# An antibody Fv against a Skermanella XRE regulator

A histidine near the end of a helix stands out on the target, an XRE family transcriptional regulator from Skermanella, because the starting antibody hydrogen-bonds to it through the backbone of a light-chain loop. The structures here are computed, and every effect on binding is a prediction drawn from them, not a measurement.

Target sequence: MKTRSFRIDKRYYAYLRLVSDIKHALTQALAEEHAERGLTMADMARVLDVDRSHISRKLSGETNMTLETLADLAYALGRPVRVSLPPRDVESRQSGE

Starting Fv: VH: QVQLQQPGTDLVKPGASVKLSCKASGYTITSYVIHWVKQRPGQGLEWIGNIIPRKGSTNQNEKFKNKATLTVDKSSSTAYMHLSSLTSEDSAVYYCAIMILFIKYWGQGTTLTVSS VL: DIVMTQSQKFMSTSVGDRVSVTCKASQNIGDEVAWYQQKPGQSPKALIYSADIRHSGVPDRFTGSGSGTDFTLTISDVQSEDLTEYFCEQYYSRLPTFGGGTKLEIK

Backbone model:
Amino acid sequence: MKTRSFRIDKRYYAYLRLVSDIKHALTQALAEEHAERGLTMADMARVLDVDRSHISRKLSGETNMTLETLADLAYALGRPVRVSLPPRDVESRQSGE
Amino acid sequence: QVQLQQPGTDLVKPGASVKLSCKASGYTITSYVIHWVKQRPGQGLEWIGNIIPRKGSTNQNEKFKNKATLTVDKSSSTAYMHLSSLTSEDSAVYYCAIMILFIKYWGQGTTLTVSS
Amino acid sequence: DIVMTQSQKFMSTSVGDRVSVTCKASQNIGDEVAWYQQKPGQSPKALIYSADIRHSGVPDRFTGSGSGTDFTLTISDVQSEDLTEYFCEQYYSRLPTFGGGTKLEIK
Repeated sequence: MKTRSFRIDKRYYAYLRLVSDIKHALTQALAEEHAERGLTMADMARVLDVDRSHISRKLSGETNMTLETLADLAYALGRPVRVSLPPRDVESRQSGE
Repeated sequence: QVQLQQPGTDLVKPGASVKLSCKASGYTITSYVIHWVKQRPGQGLEWIGNIIPRKGSTNQNEKFKNKATLTVDKSSSTAYMHLSSLTSEDSAVYYCAIMILFIKYWGQGTTLTVSS
Repeated sequence: DIVMTQSQKFMSTSVGDRVSVTCKASQNIGDEVAWYQQKPGQSPKALIYSADIRHSGVPDRFTGSGSGTDFTLTISDVQSEDLTEYFCEQYYSRLPTFGGGTKLEIK
């Protein structure tokens, strides 16, 4: 029988969700730019003057990304980053509880 | 859990047309580029084209420009590939897929049989 | 079109062995190569992307290497479930292309 009984700290879960969201947003943007205009990781590396392998490792999300790295990747994609911290009442929109 | 659901088989006659479906679930269909890939028995995989669901724009392998038409219906979260003027060379397994870096999901494939 | 060539269609190996499947691109594609495993009757399963990065859930015995035109998928400590087909994909260009496949068979 397989049993999982551990709990993830809410702060750590929030971190994991943010990393996942940022990683998916960046890879979605790359997929779209590649499909639309042929943007490659080599092109991004050239814009940022870094080795191509650094781009792929950052996009994979194996390590925590700095805000500078996020800004650089978004710049190389030609996409702006927008950030919002919406009020916590979003989930309270349920009716018929 | 991103899932791409395709019908398992379809049997059609030569000269007819068919519309193959790829239903997305577990994500918003406009989030990723959808690719279509052909695999004939004993042969490798061949890319047909893709569609960017947010825009409806497509890119296609020149080989398939007169054979396949790619569309998406956002309201049903379903991508479609229309194949026309079917011949025995069109008999194959057809996959829809998301194929990007660490995110990739393949449908189970539709086996299309074109038989006289 | 970028041609991806897997020169060996079949390779014989034994459980516990180390085997390498090769793929050659017709032009420099950097590291924009993926490797797939495909069992009969199933859709492809991605193993490696960016030439050497393992997908989540893929066993450590699968490693990718290479850059430019020459790429290798190495399977160490081959298991019986590994005796199936492998192929590469380039996604450098807007027209992805695939290798013809290499089937691993029991010696």

Numbering is sequential along each chain. Antibody residues carry VH or VL, and the others belong to the target.

At the start, VL CDR-L3 meets that histidine, H34. VH CDR-H1 lies against H24 and Q28, CDR-H2 offers positive charges to E32 and E36, and CDR-H3 packs against T27, M41 and L59. Each mutant is made from the current lead and compared with it, beginning with this Fv.

## VH S31→A and VH N50→D

What happens when CDR-H1 loses a hydroxyl and CDR-H2 gains a negative charge?

The mutant is predicted to destabilize the complex and is dropped. VH S31 has a backbone hydrogen bond to Q28, and VH N50 only grazes A35. The mutant cannot be placed reliably, so its contacts are unknown and neither replacement can be singled out.

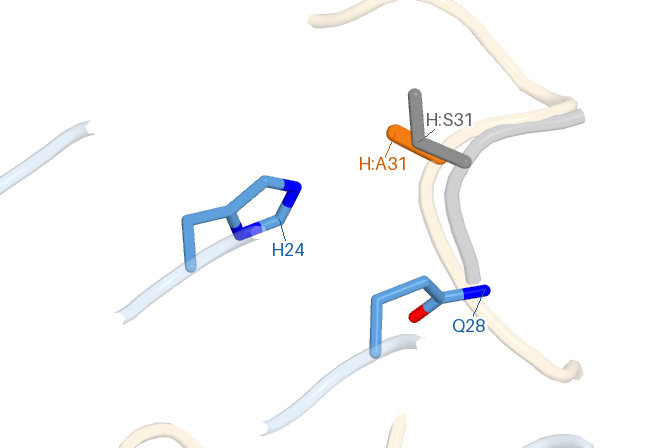
VH S31→A beside target H24 and Q28, with the old side chain gray, the new one orange and target residues blue. These views use one predicted model apiece and draw its polar contacts as dashes; the text follows the consensus of the predictions, so the two can differ.

## VH K104→L and VL S93→D

How does the Fv fare with a leucine for a CDR-H3 lysine and an aspartate for a CDR-L3 serine?

Predicted affinity increases, and both replacements enter the current lead. Neither residue at VH 104 keeps contact with the target, while VL D93 only brushes H34, giving up the serine's backbone hydrogen bond. The pose shifts: VH F102 leaves T27 for L30 and H34, and VH L101 reaches S60. This repacking may explain the gain, but the replacements' shares cannot be separated.

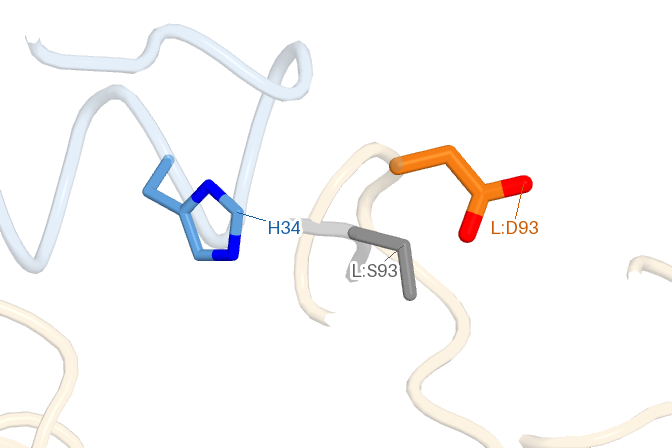
VL S93→D beside target H34.

## VH S31→T and VH K55→Y

What follows from threonine in CDR-H1 and tyrosine in CDR-H2?

Predicted affinity decreases, so the current lead stays. VH S31, which now hydrogen-bonds to H24, becomes a threonine that merely skims H24 and Q28. VH K55 has a salt bridge with E36, whereas the uncharged tyrosine only grazes E32 and R79. Either lost polar contact could contribute.

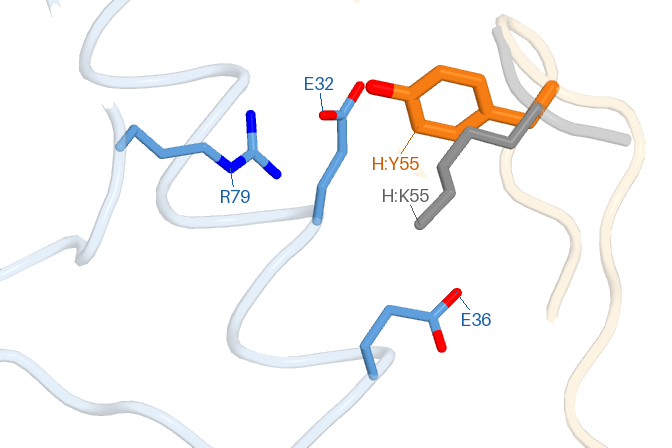
VH K55→Y with target E32, E36 and R79.

## VL D31→S

What does a small neutral side chain do at this CDR-L1 position?

It is predicted to stabilize the complex and is carried forward. VL D31 packs against R52 in a salt bridge, and the serine hardly reaches it. Elsewhere, VH I100 gains packing on T27 and VL Y49 a hydrogen bond to S56, while contacts with M41 and T40 are lost. With VL D52 available to pair with R52, the aspartate at VL 31 may be dispensable.

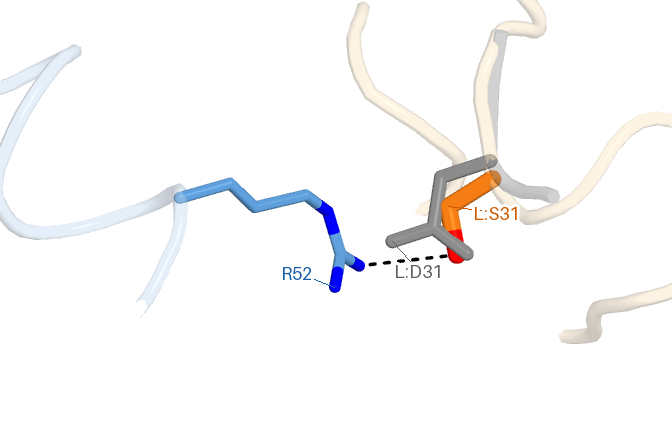
VL D31→S beside target R52.

## VH S31→A

How does this CDR-H1 replacement behave alone?

Predicted affinity is essentially unchanged, and the current lead keeps its serine. The backbone hydrogen bond moves from Q28 to H24, and the backbone of VH V33 picks up Q28. Alanine can make main-chain bonds too, so the hydroxyl seems unnecessary here. That casts suspicion on VH N50→D in the earlier pairing, although the background differs.

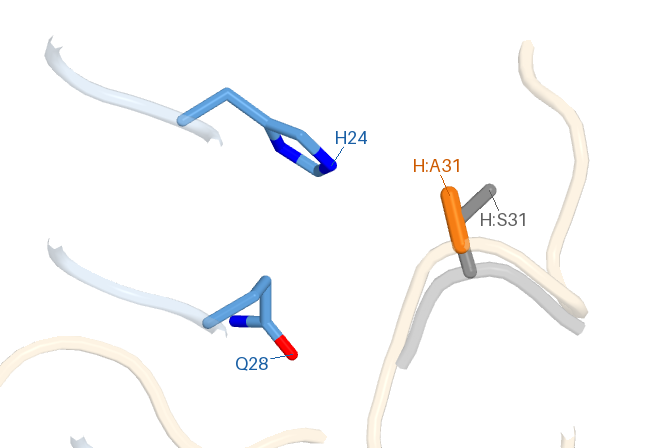
VH S31→A with target H24 and Q28.

## VL Y91→S

What is the effect of exchanging a CDR-L3 aromatic ring for serine?

The exchange is predicted to destabilize the complex and is not kept. VL Y91 touches H34 and T40 only lightly, and the serine actually gains a backbone hydrogen bond to H34. However, VH M99 loses its packing on H34, and VH S57 its bond to E36. The ring may help by supporting neighboring loops.

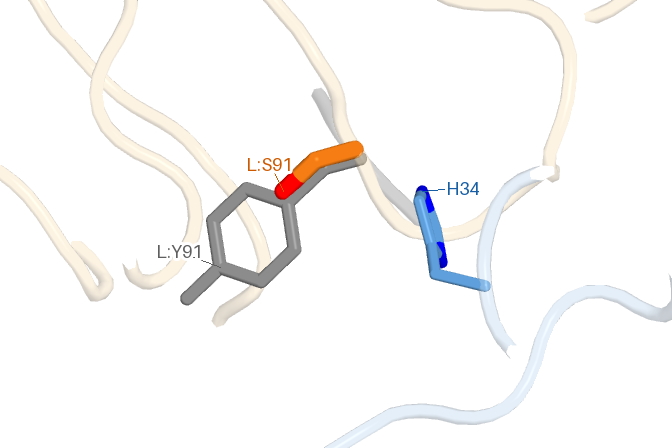
VL Y91→S beside target H34.

## VH R54→K and VL D52→Q

What comes of swapping bases in CDR-H2 while neutralizing an acid in CDR-L2?

Predicted affinity decreases sharply, leaving the current lead in place. Lysine at VH 54 keeps the salt bridge with E32 and avoids the arginine's close approach to the positive R79, but loses packing on Q28. Glutamine at VL 52 loses the aspartate's salt bridge with R52 and finds no lasting contact. That lost pairing is a plausible cause, though it is not isolated.

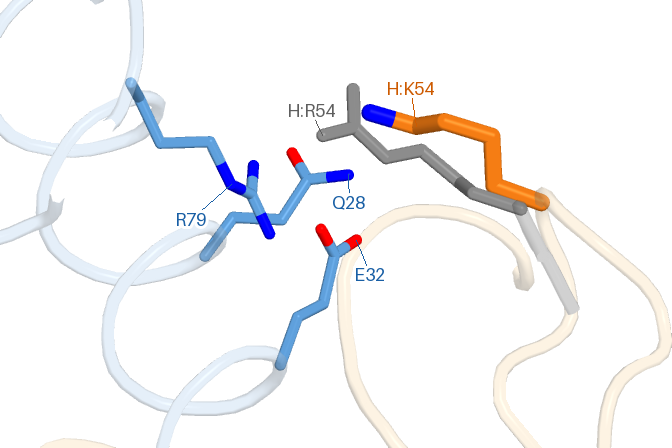
VH R54→K with target Q28, E32 and R79.

## VH I52→T and VL D52→E

How does a smaller, polar CDR-H2 residue combine with a longer CDR-L2 acid?

The pair is predicted to destabilize the complex greatly and is discarded. VH I52 covers E32, A35 and E36, but threonine packs only on E32. Glutamate at VL 52 retains the charge yet no longer pairs with R52, suggesting that this bridge depends on side-chain length. Both losses could matter.

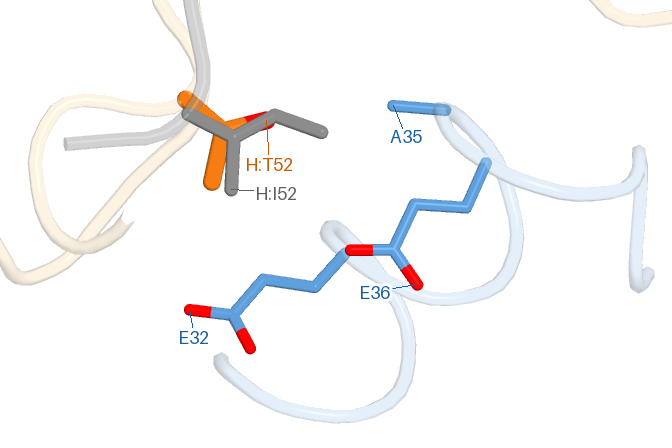
VH I52→T with target E32, A35 and E36.

## VL Y91→F

What happens when this CDR-L3 tyrosine loses just its hydroxyl?

Predicted affinity holds about steady, and tyrosine stays. Phenylalanine makes the same light contact with H34 and T40, while hydrogen bonds elsewhere come and go. Read alongside the serine mutant, this suggests that the ring matters more than its hydroxyl.

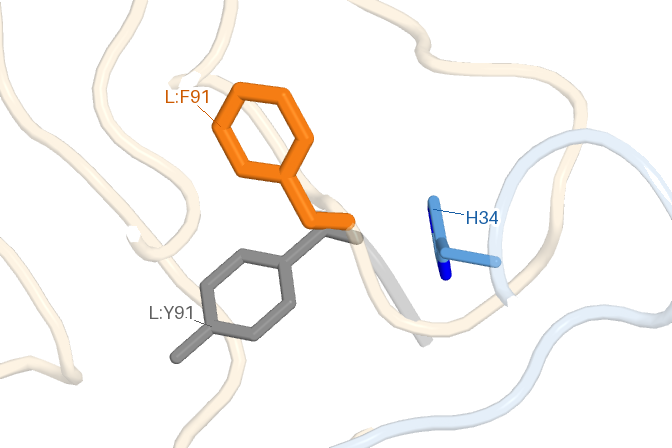
VL Y91→F beside target H34.

## VL R94→K

How does lysine compare with arginine in CDR-L3?

Predicted affinity increases, and the mutant becomes the current lead. The arginine bonds to the backbone of A35 and packs on E36 and R37; lysine bonds to the backbone of E36 and packs on A35 and E36. Its compact charged tip may better suit the exposed carbonyls at this helix end. Farther away, VH Y27 gains a hydrogen bond to S20, VH S31 packs on H24 and VH R54 packs on E32.

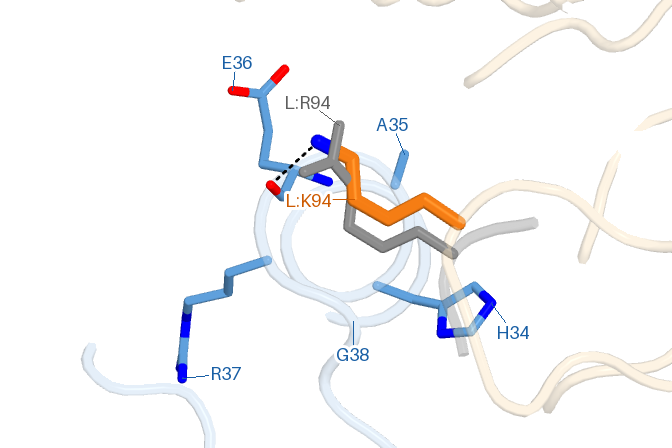
VL R94→K with target H34, A35, E36, R37 and G38.

## VH M99→L

What does one hydrophobic residue in place of another do in CDR-H3?

This replacement is predicted to destabilize the complex severely and is left behind. Leucine still packs on H34, but methionine's backbone hydrogen bond to Q28 disappears, as do VH Y27's contacts with S20 and H24. A flexible, unbranched side chain may let the backbone sit where a branched one cannot.

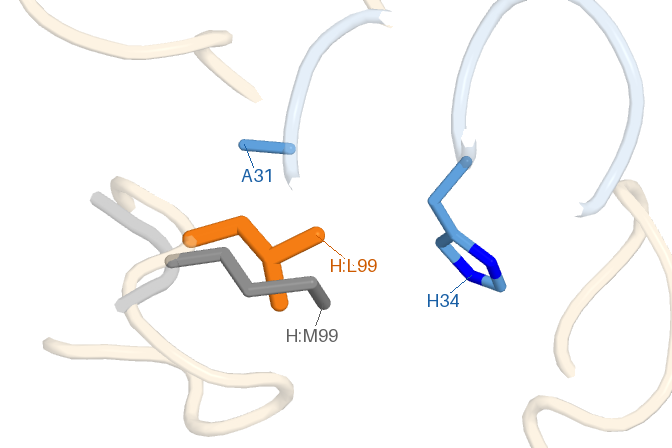
VH M99→L with target A31 and H34.

## VH R54→F and VL K94→G

What results from phenylalanine in CDR-H2 together with glycine in CDR-L3?

Predicted affinity decreases steeply, and the current lead stands. VH R54 forms a salt bridge with E32, and VL K94 holds A35 and E36. No dependable pose emerges for the mutant, so its contacts cannot explain the result. Removing two positive charges from beside an acidic stretch is a possible reason.

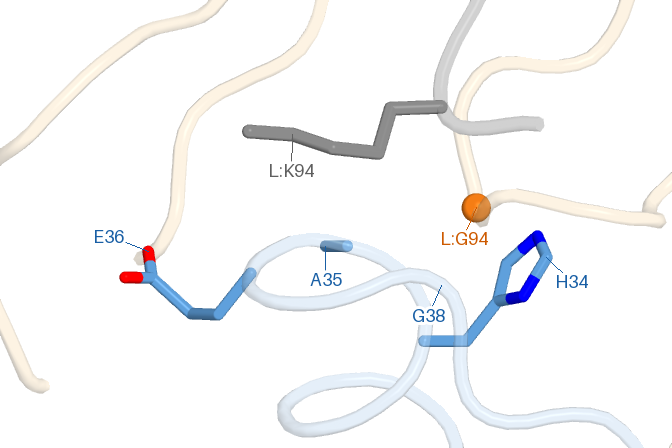
VL K94→G, overlaid on the earlier design's pose, with target H34, A35, E36 and G38.

## VH S31→T and VH K55→R

How does threonine in CDR-H1 fare when paired with arginine in CDR-H2?

The combination is predicted to destabilize the complex strongly and is not adopted. Threonine trades the serine's hydrogen bonds and packing at H24 for a backbone bond to Q28, and VH Y27 and VH Y32 also leave H24. VH K55 packs on E36, whereas arginine forms salt bridges with E32 and E36 but nears R79. Repulsion there, or the loss around H24, may outweigh the new bridges.

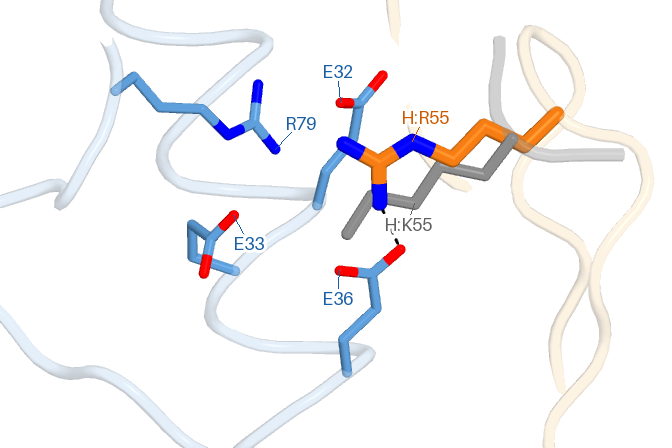
VH K55→R with target E32, E33, E36 and R79.

## VH I100→L

What changes when a CDR-H3 side chain has its branch point moved?

Predicted affinity decreases, so isoleucine remains. VH I100 packs against T27, which leucine scarcely touches. VH S31 also loses packing on H24, and VH Y27 its bond to S20. Branching close to the backbone seems to fit this spot better.

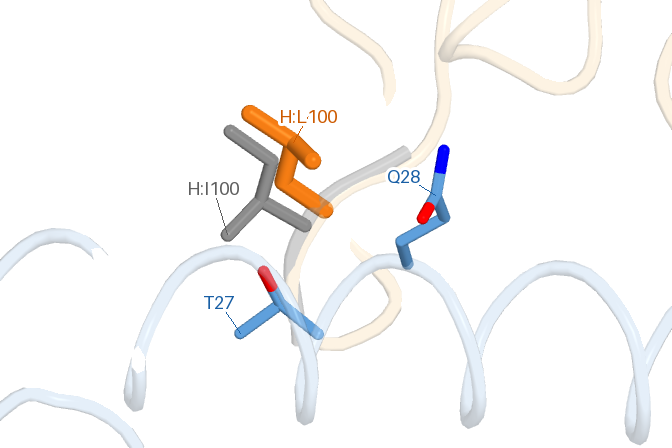
VH I100→L with target T27 and Q28.

## VL E32→Q

What is the effect of an amide in place of this CDR-L1 acid?

A large decrease in predicted affinity rules the mutant out. Glutamine keeps the glutamate's packing on T40 and even adds a hydrogen bond, so local contacts do not explain the result. The charge may help orient the Fv, since VH Y27 loses S20 and H24 without it.

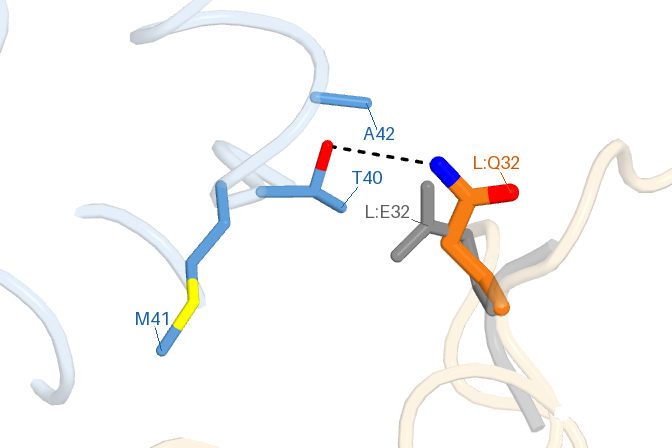
VL E32→Q with target T40, M41 and A42.

## VL K94→S

What does a short polar residue do at this CDR-L3 position?

It is predicted to destabilize the complex greatly, and lysine is retained. Serine only brushes H34, A35 and G38, losing the lysine's packing and its bond to the E36 backbone. VH Y27 again loses S20 and H24. Length and positive charge, which glycine also lacks, appear useful here.

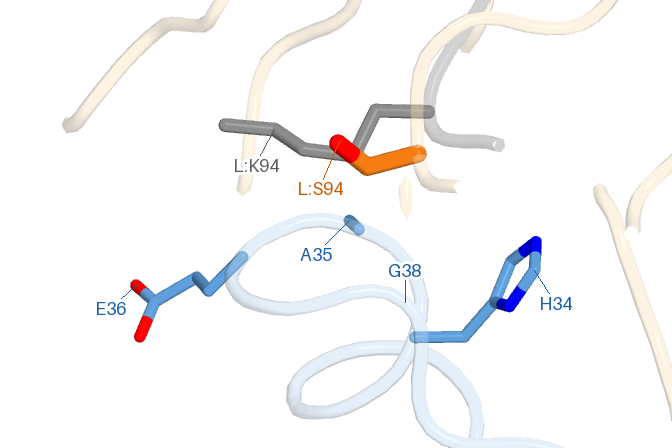
VL K94→S with target H34, A35, E36 and G38.

## VH M99→P

How does the complex respond to proline at this CDR-H3 position?

Predicted affinity decreases drastically, and methionine stays. VH M99 packs on H34 and bonds to Q28 through its backbone, but the mutant has no trustworthy pose to compare. Proline restricts the backbone and lacks an amide hydrogen, so it may disturb the same geometry as leucine does.

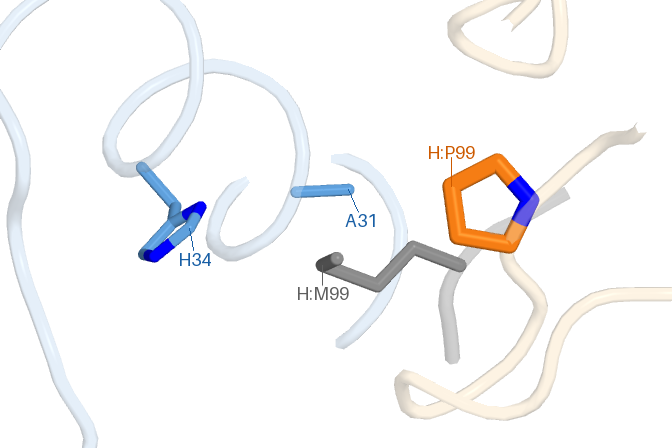
VH M99→P with target A31 and H34.

## What this target wants from a binder

The best design carries VH K104→L, VL D31→S, VL S93→D and VL R94→K. Its predicted affinity is far above that of the start, with moderate confidence in the modeled interface.

Final Fv: VH: QVQLQQPGTDLVKPGASVKLSCKASGYTITSYVIHWVKQRPGQGLEWIGNIIPRKGSTNQNEKFKNKATLTVDKSSSTAYMHLSSLTSEDSAVYYCAIMILFILYWGQGTTLTVSS VL: DIVMTQSQKFMSTSVGDRVSVTCKASQNIGSEVAWYQQKPGQSPKALIYSADIRHSGVPDRFTGSGSGTDFTLTISDVQSEDLTEYFCEQYYDKLPTFGGGTKLEIK

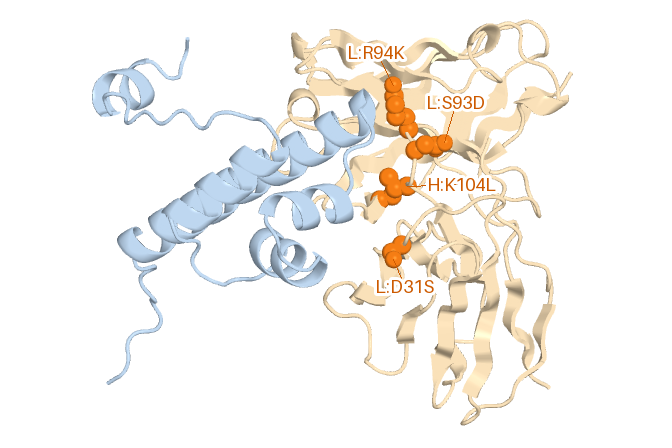
The final complex, with the target pale blue, the Fv pale orange and side chains that differ from the start as orange spheres.

The predictions favor a shape-matched hydrophobic CDR-H3, with methionine at VH 99 against H34 and isoleucine at VH 100 against T27. VH L101 and VH F102, never varied, extend this packing to L59 and M41. Nearby, VL 91 suits an aromatic ring, and VL 94 does best with lysine at the helix end.

Around the edges, the predictions favor a small residue at VH 31, serine over aspartate at VL 31, and glutamate at VL 32. On the weaker evidence of paired replacements, they also support aspartate at VL 52 facing R52, and VH I52, VH R54 and VH K55 along E32 to E36.

They argue against leucine or proline at VH 99, leucine at VH 100, serine at VL 91 or VL 94, and glutamine at VL 32. Replacements that pull CDR-H1 away from S20 and H24 repeatedly accompany lower predicted affinity, even when they add a hydrogen bond or salt bridge elsewhere.